# Fitting a nanobody to an Mrr domain protein

A protein surface that mixes charged and hydrophobic groups poses a double problem. A binder must cover the nonpolar side chains while offering polar groups partners to replace the water they lose. The target here, a bacterial type IV restriction endonuclease Mrr domain-containing protein, presented such a surface along a helix and a nearby loop.

Target sequence: MNDTSLKHGKRIEENIVSSLRLAGFYLRTGGDLDHNHKIDFAIHINKQLVGVQCSLKKNAVKARAAKICALDVVPRFIYLHVGVGFFTDYKKEYGSELYRIFNWIIGKYSRHQALMLSICRRGLRVDVI

Starting nanobody: QVQLQESGGGLVQAGGSLRLSCAASGRTFSRYWMGWYRQAPGKERELVATISGSGIIIYADSVRGRFTIARDNAKNTVYLQMNSLNPEDTAVYYCNAELFGPKTEGSVQYWGQGTQVTVSS

All structures and effects on binding described here came from calculation rather than experiment. Residues are numbered sequentially along each chain, not by an antibody scheme.

In the starting model, the binder's CDR2 residues Ser52, Gly53 and Ser54 hydrogen-bonded to target Glu97. Binder Ile56 lay against target Phe86, Ile101 and Ile119, while binder Ile57 and Arg64 hydrogen-bonded to the backbone of target Leu124. Binder Trp33 met target Ile101, and binder Phe100 met target Arg100. Each candidate was made from, and compared with, the current lead, initially this nanobody.

## p.Ser54Trp/p.Thr104Gln

Binder Ser54, which touched target Tyr94 and hydrogen-bonded to Glu97, became tryptophan. CDR3 Thr104, with no lasting target contact, became glutamine. Predicted binding was much weaker, and no reliable pose emerged. Exchanging a small hydrogen-bond donor for a bulky ring was a plausible cause, although the two edits were not separated.

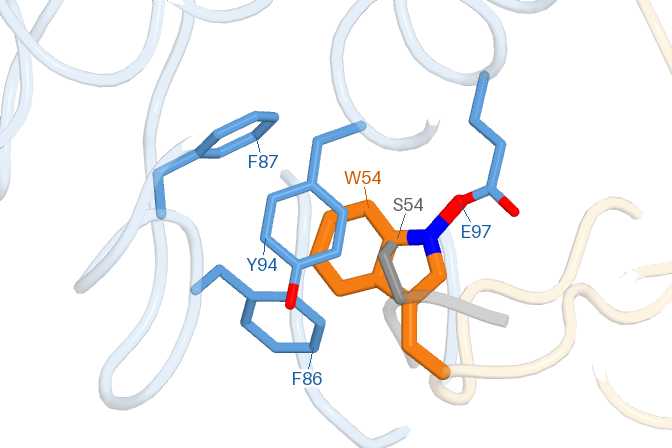
The p.Ser54Trp site, with the old side chain gray, the new one orange, and target Phe86, Phe87, Tyr94 and Glu97 blue. Throughout, dashed lines are the polar contacts of just the one model drawn; only those that persist from model to model count as bonds in the text.

## p.Ile58Thr

Threonine replaced CDR2 Ile58, which only grazed target Leu124. The calculation disfavored this candidate and could not place it confidently. Threonine retains isoleucine's branching but is smaller and more polar, so nonpolar bulk may have mattered more than the faint contact suggested.

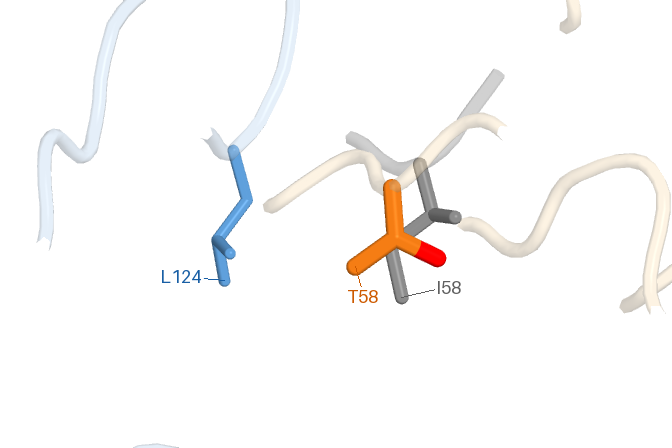
The p.Ile58Thr site with target Leu124.

## p.Thr28Asn/p.Glu105Gly

CDR1 Thr28 became asparagine and CDR3 Glu105 became glycine. Neither had engaged the target consistently. The result was a large predicted gain, and this candidate became the current lead, carrying both edits forward.

Neither new residue made a steady contact, but binder Phe100 now also rested against target Tyr99. Removing a charge or adding glycine's flexibility may have let CDR3 settle differently, though neither edit could be credited alone.

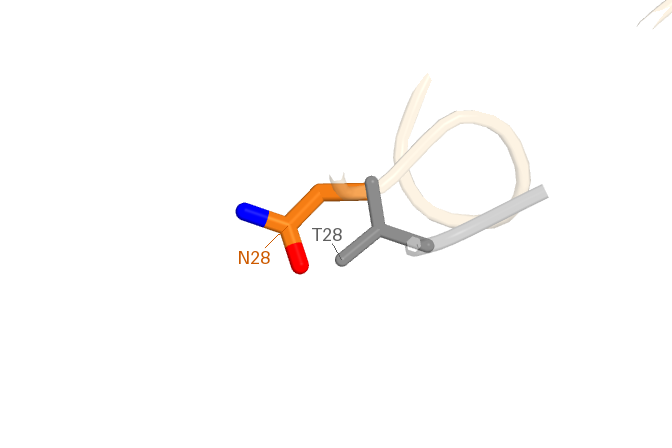
The p.Thr28Asn site, with no target residue near enough to draw.

## p.Gly53Asn/p.Ser54Arg

These edits enlarged two CDR2 residues that hydrogen-bonded to target Glu97, Gly53 through its backbone and Ser54 through both backbone and side chain. The candidate scored far below the current lead. Its placement was uncertain, but larger side chains probably disturbed the compact turn around the carboxylate, even though arginine offered a complementary charge.

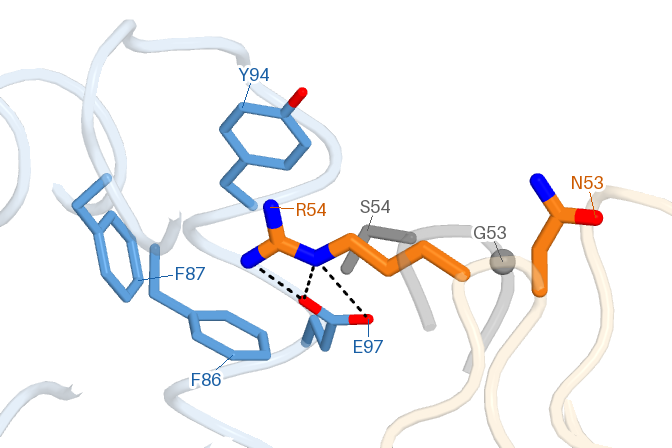
The p.Gly53Asn/p.Ser54Arg sites with target Phe86, Phe87, Tyr94 and Glu97.

## p.Lys103Arg

CDR3 Lys103, which had no persistent partner on the target, was exchanged for arginine. This was predicted to be severely damaging, and the complex could not be modelled with confidence. The positive charge was conserved, and the contacts offered no explanation for so large an effect.

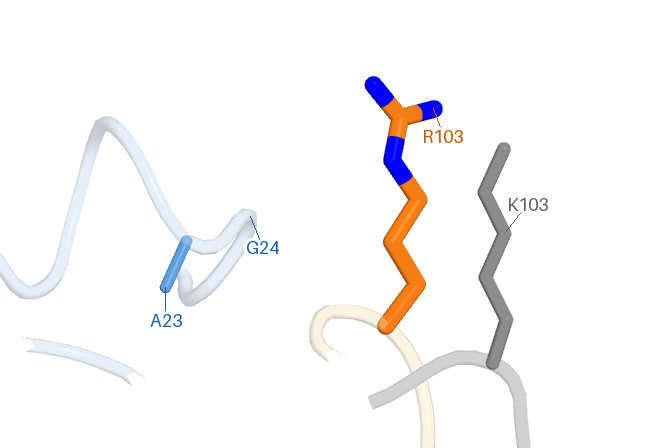
The p.Lys103Arg site with target Ala23 and Gly24.

## p.Tyr59Asp

In the current lead, binder Tyr59 just brushed target Arg122. Changing it to aspartate brought a large predicted loss and left no dependable pose. Any attraction to the arginine apparently failed to compensate for the aromatic ring, which may have supported CDR2 itself.

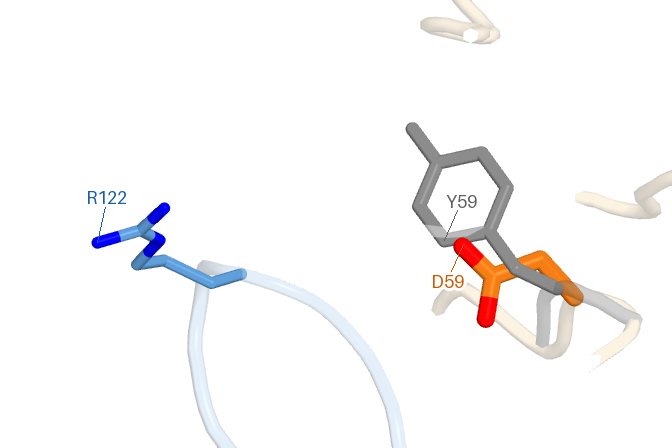
The p.Tyr59Asp variant laid onto the earlier design's pose, with target Arg122.

## p.Ser30Arg/p.Val108Thr

Arginine replaced CDR1 Ser30, and threonine replaced CDR3 Val108. Neither original residue held a steady target contact. Predicted binding was weaker. The new residues found no partners either, so direct contacts did not account for the result.

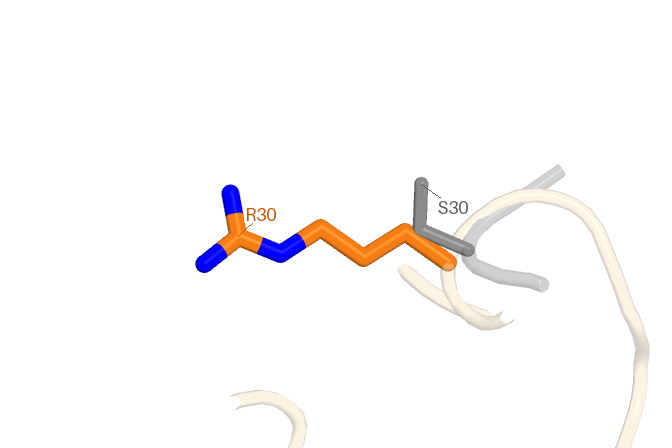
The p.Ser30Arg site, with no target residue within drawing distance.

## p.Phe100Leu

Binder Phe100, whose ring lay against target Tyr99 and Arg100, became leucine. The candidate scored below the current lead.

Leucine reached only target Arg100. Binder Trp33 lost its packing against target Glu97 and Arg100, as did binder Ser52 against Glu97. Binder Tyr59 gained contact with target Arg122 and Gly123, and binder Arg64 with the Arg122 backbone. Added contact with the loop seemed a poor trade for coverage of the helix.

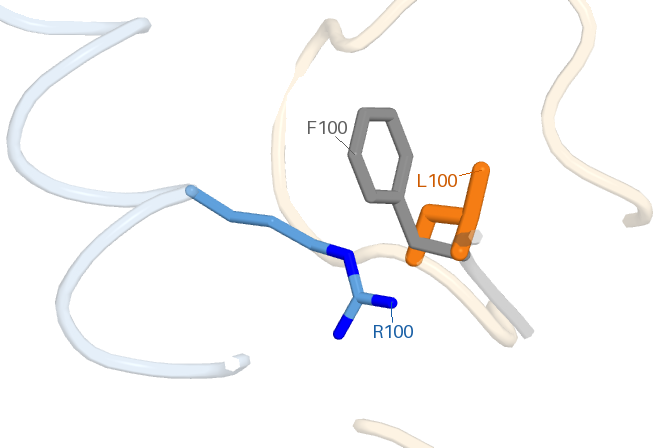
The p.Phe100Leu site with target Arg100, the old binder laid onto the new pose.

## p.Pro102Asp

Aspartate took the place of CDR3 Pro102, which sat against target Phe25. The edit was disfavored by the calculation. Aspartate made no stable contact, and although binder Tyr59 gained target Gly123, binder Glu98 lost its salt bridge to target Arg100 and binder Phe100 left target Tyr99. Proline probably supplied both a nonpolar surface and a backbone restraint that positioned its neighbors.

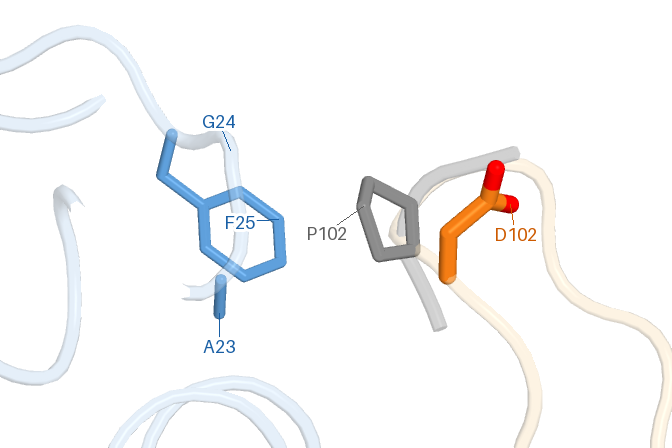
The p.Pro102Asp site with target Ala23, Gly24 and Phe25.

## p.Ser54Ile

Binder Ser54, touching target Tyr94 and hydrogen-bonded to Glu97, was changed to isoleucine alone. A large predicted loss followed. Isoleucine touched both target residues but formed neither of serine's hydrogen bonds. The links from binder Glu98 to target Arg100 and from binder Phe100 to target Tyr99 also disappeared. Covering a carboxylate with hydrocarbon while removing its donors was the likely cost.

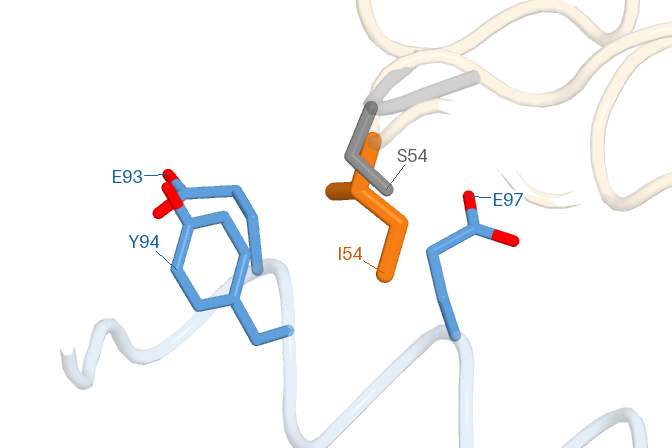
The p.Ser54Ile site with target Glu93, Tyr94 and Glu97.

## p.Pro102Arg

Binder Pro102, the partner of target Phe25, next became arginine. This was predicted to be damaging. As with aspartate, the new residue found no steady partner and binder Phe100 lost target Tyr99, while binder Tyr59 gained target Gly123. Similar results with opposite charges suggested that the missing proline was the common cause.

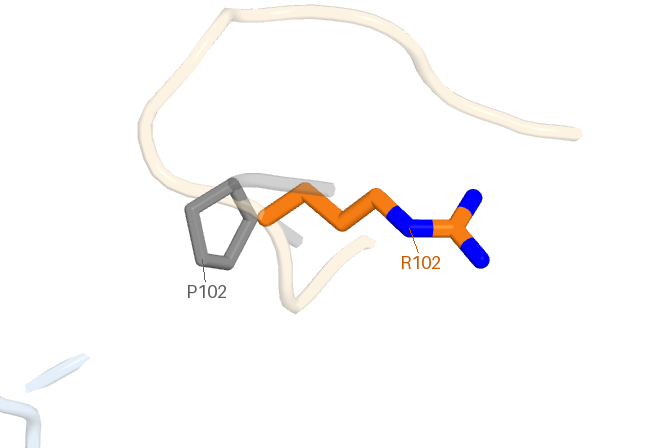
The p.Pro102Arg site, the old binder laid onto the new pose, with no target residue close enough to show.

## p.Phe100Tyr

This edit added a hydroxyl to binder Phe100, the ring contacting target Tyr99 and Arg100. Predicted binding was weaker than for the current lead. Tyrosine retained only Arg100, and binder Pro102 parted from target Phe25. The hydroxyl's demand for space or water may have shifted CDR3.

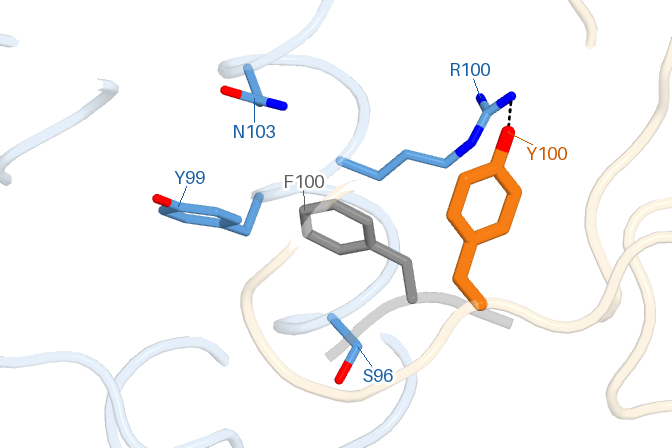
The p.Phe100Tyr site with target Ser96, Tyr99, Arg100 and Asn103.

## p.Trp33Tyr/p.Ile57Phe

Binder Trp33, spanning target Glu97, Arg100 and Ile101, became tyrosine. Binder Ile57, which touched target Gly123 and paired its backbone with Leu124, became phenylalanine. The calculation strongly disfavored the pair and gave no trustworthy pose. A smaller ring on the helix, a bulkier one beside the loop, or both could have been responsible.

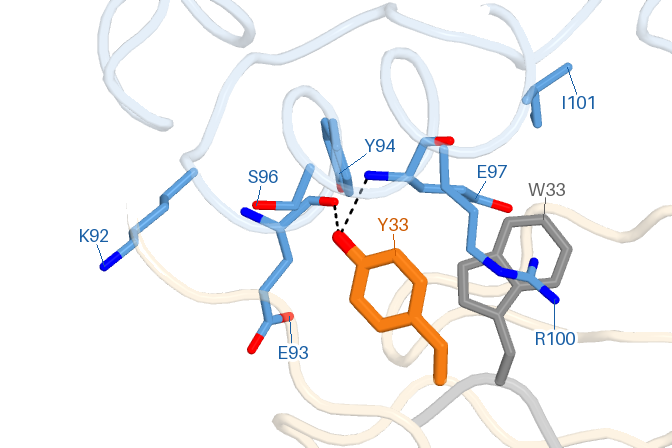
The p.Trp33Tyr site with target residues including Glu97, Arg100 and Ile101.

## p.Ile57His/p.Phe100Tyr

Histidine replaced binder Ile57 beside target Gly123 and Leu124, and tyrosine replaced binder Phe100 beside target Tyr99 and Arg100. The candidate scored far below the current lead.

Yet both positions kept their contacts, and histidine added packing against target Arg122 and a hydrogen bond to its backbone. Because p.Phe100Tyr alone had cost less, histidine probably contributed, perhaps through the penalty for stripping water from its polar ring.

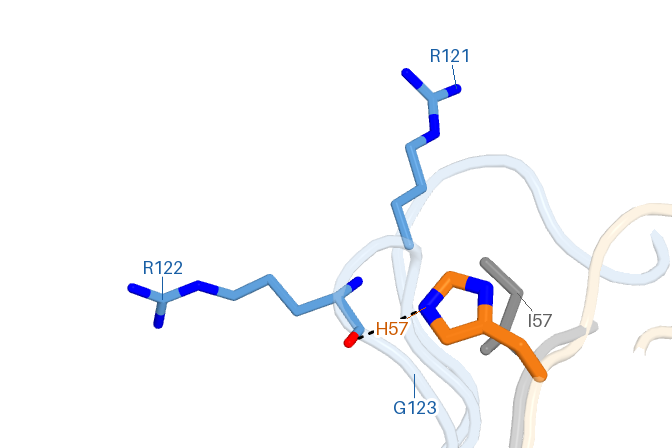
The p.Ile57His site with target Arg121, Arg122 and Gly123.

## p.Ile58Leu/p.Phe100Ile

Binder Ile58, which in the current lead nestled against target Trp104 and Leu124, became leucine. Binder Phe100, on target Tyr99 and Arg100, became isoleucine. Predicted binding was much weaker. Leucine kept both partners, whereas isoleucine lost Tyr99. That echoed p.Phe100Leu, but the altered branching at position 58 could also have mattered.

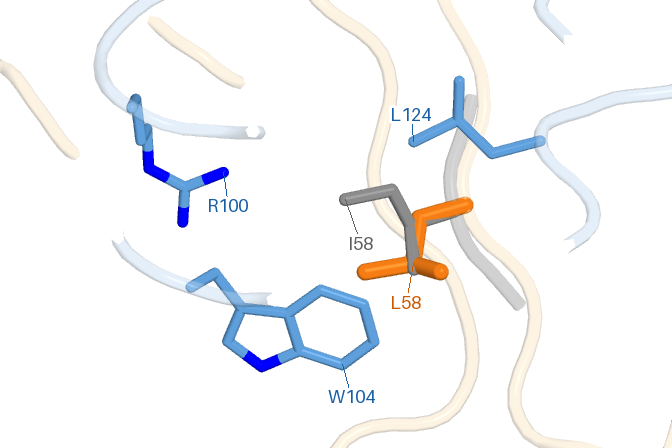
The p.Ile58Leu site with target Arg100, Trp104 and Leu124.

## p.Gly101Asn

CDR3 Gly101, which had no consistent target contact, became asparagine. The edit was predicted to be advantageous, and the candidate became the current lead. Asparagine made no steady contact itself, but the backbone of binder Gly105 now hydrogen-bonded to target Asn103, and binder Tyr59 met target Gly123. Replacing a flexible glycine may have biased CDR3 toward a better-fitting shape.

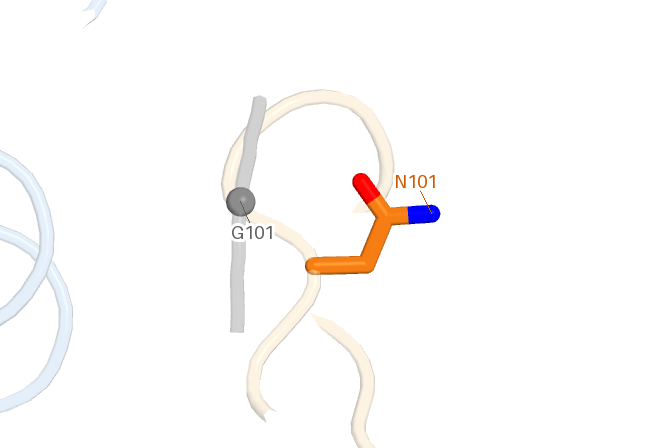
The p.Gly101Asn site, with no target residue near enough to appear.

## The design carrying p.Thr28Asn/p.Gly101Asn/p.Glu105Gly

This last candidate was the best overall, with a confidently modelled interface and much stronger predicted binding than the starting nanobody.

Final sequence: QVQLQESGGGLVQAGGSLRLSCAASGRNFSRYWMGWYRQAPGKERELVATISGSGIIIYADSVRGRFTIARDNAKNTVYLQMNSLNPEDTAVYYCNAELFNPKTGGSVQYWGQGTQVTVSS

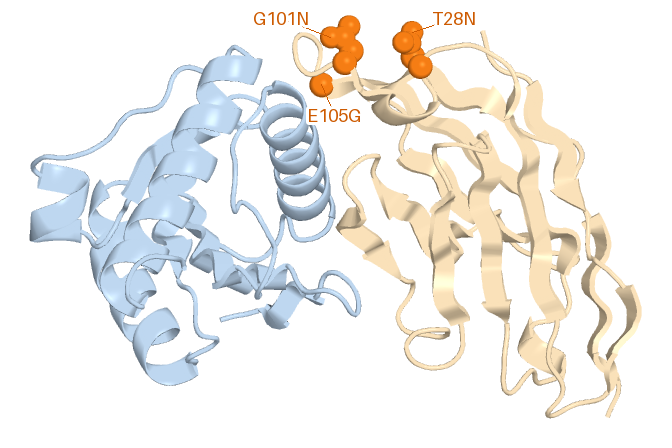
The whole final complex, with the target pale blue, the binder pale orange, and side chains that differ from the start as orange spheres.

The predictions favored a binder that surrounded target Glu97 with small hydrogen-bonding residues: Ser52, Gly53 and Ser54. Around this polar center they favored nonpolar cover, with binder Trp33 across the helix, Ile56 on target Phe86, Ile101 and Ile119, and binder Ile58 on target Trp104 and Leu124. Binder Ile57, Tyr59 and Arg64 lined the target loop. Ser52, Ile56 and Arg64 were never edited, so their roles rested on modelled contacts alone.

In CDR3, the calculation preferred phenylalanine at 100 against target Tyr99 and Arg100, and proline at 102 against target Phe25, alongside the salt bridge from binder Glu98 to target Arg100. It disfavored candidates with bulk at binder position 54, threonine at 58, aspartate at 59, or even conservative replacements at 100 and 103. The predicted gains came from editing loop positions that had lacked steady target contacts, while leaving the side chains that carried the interface in place.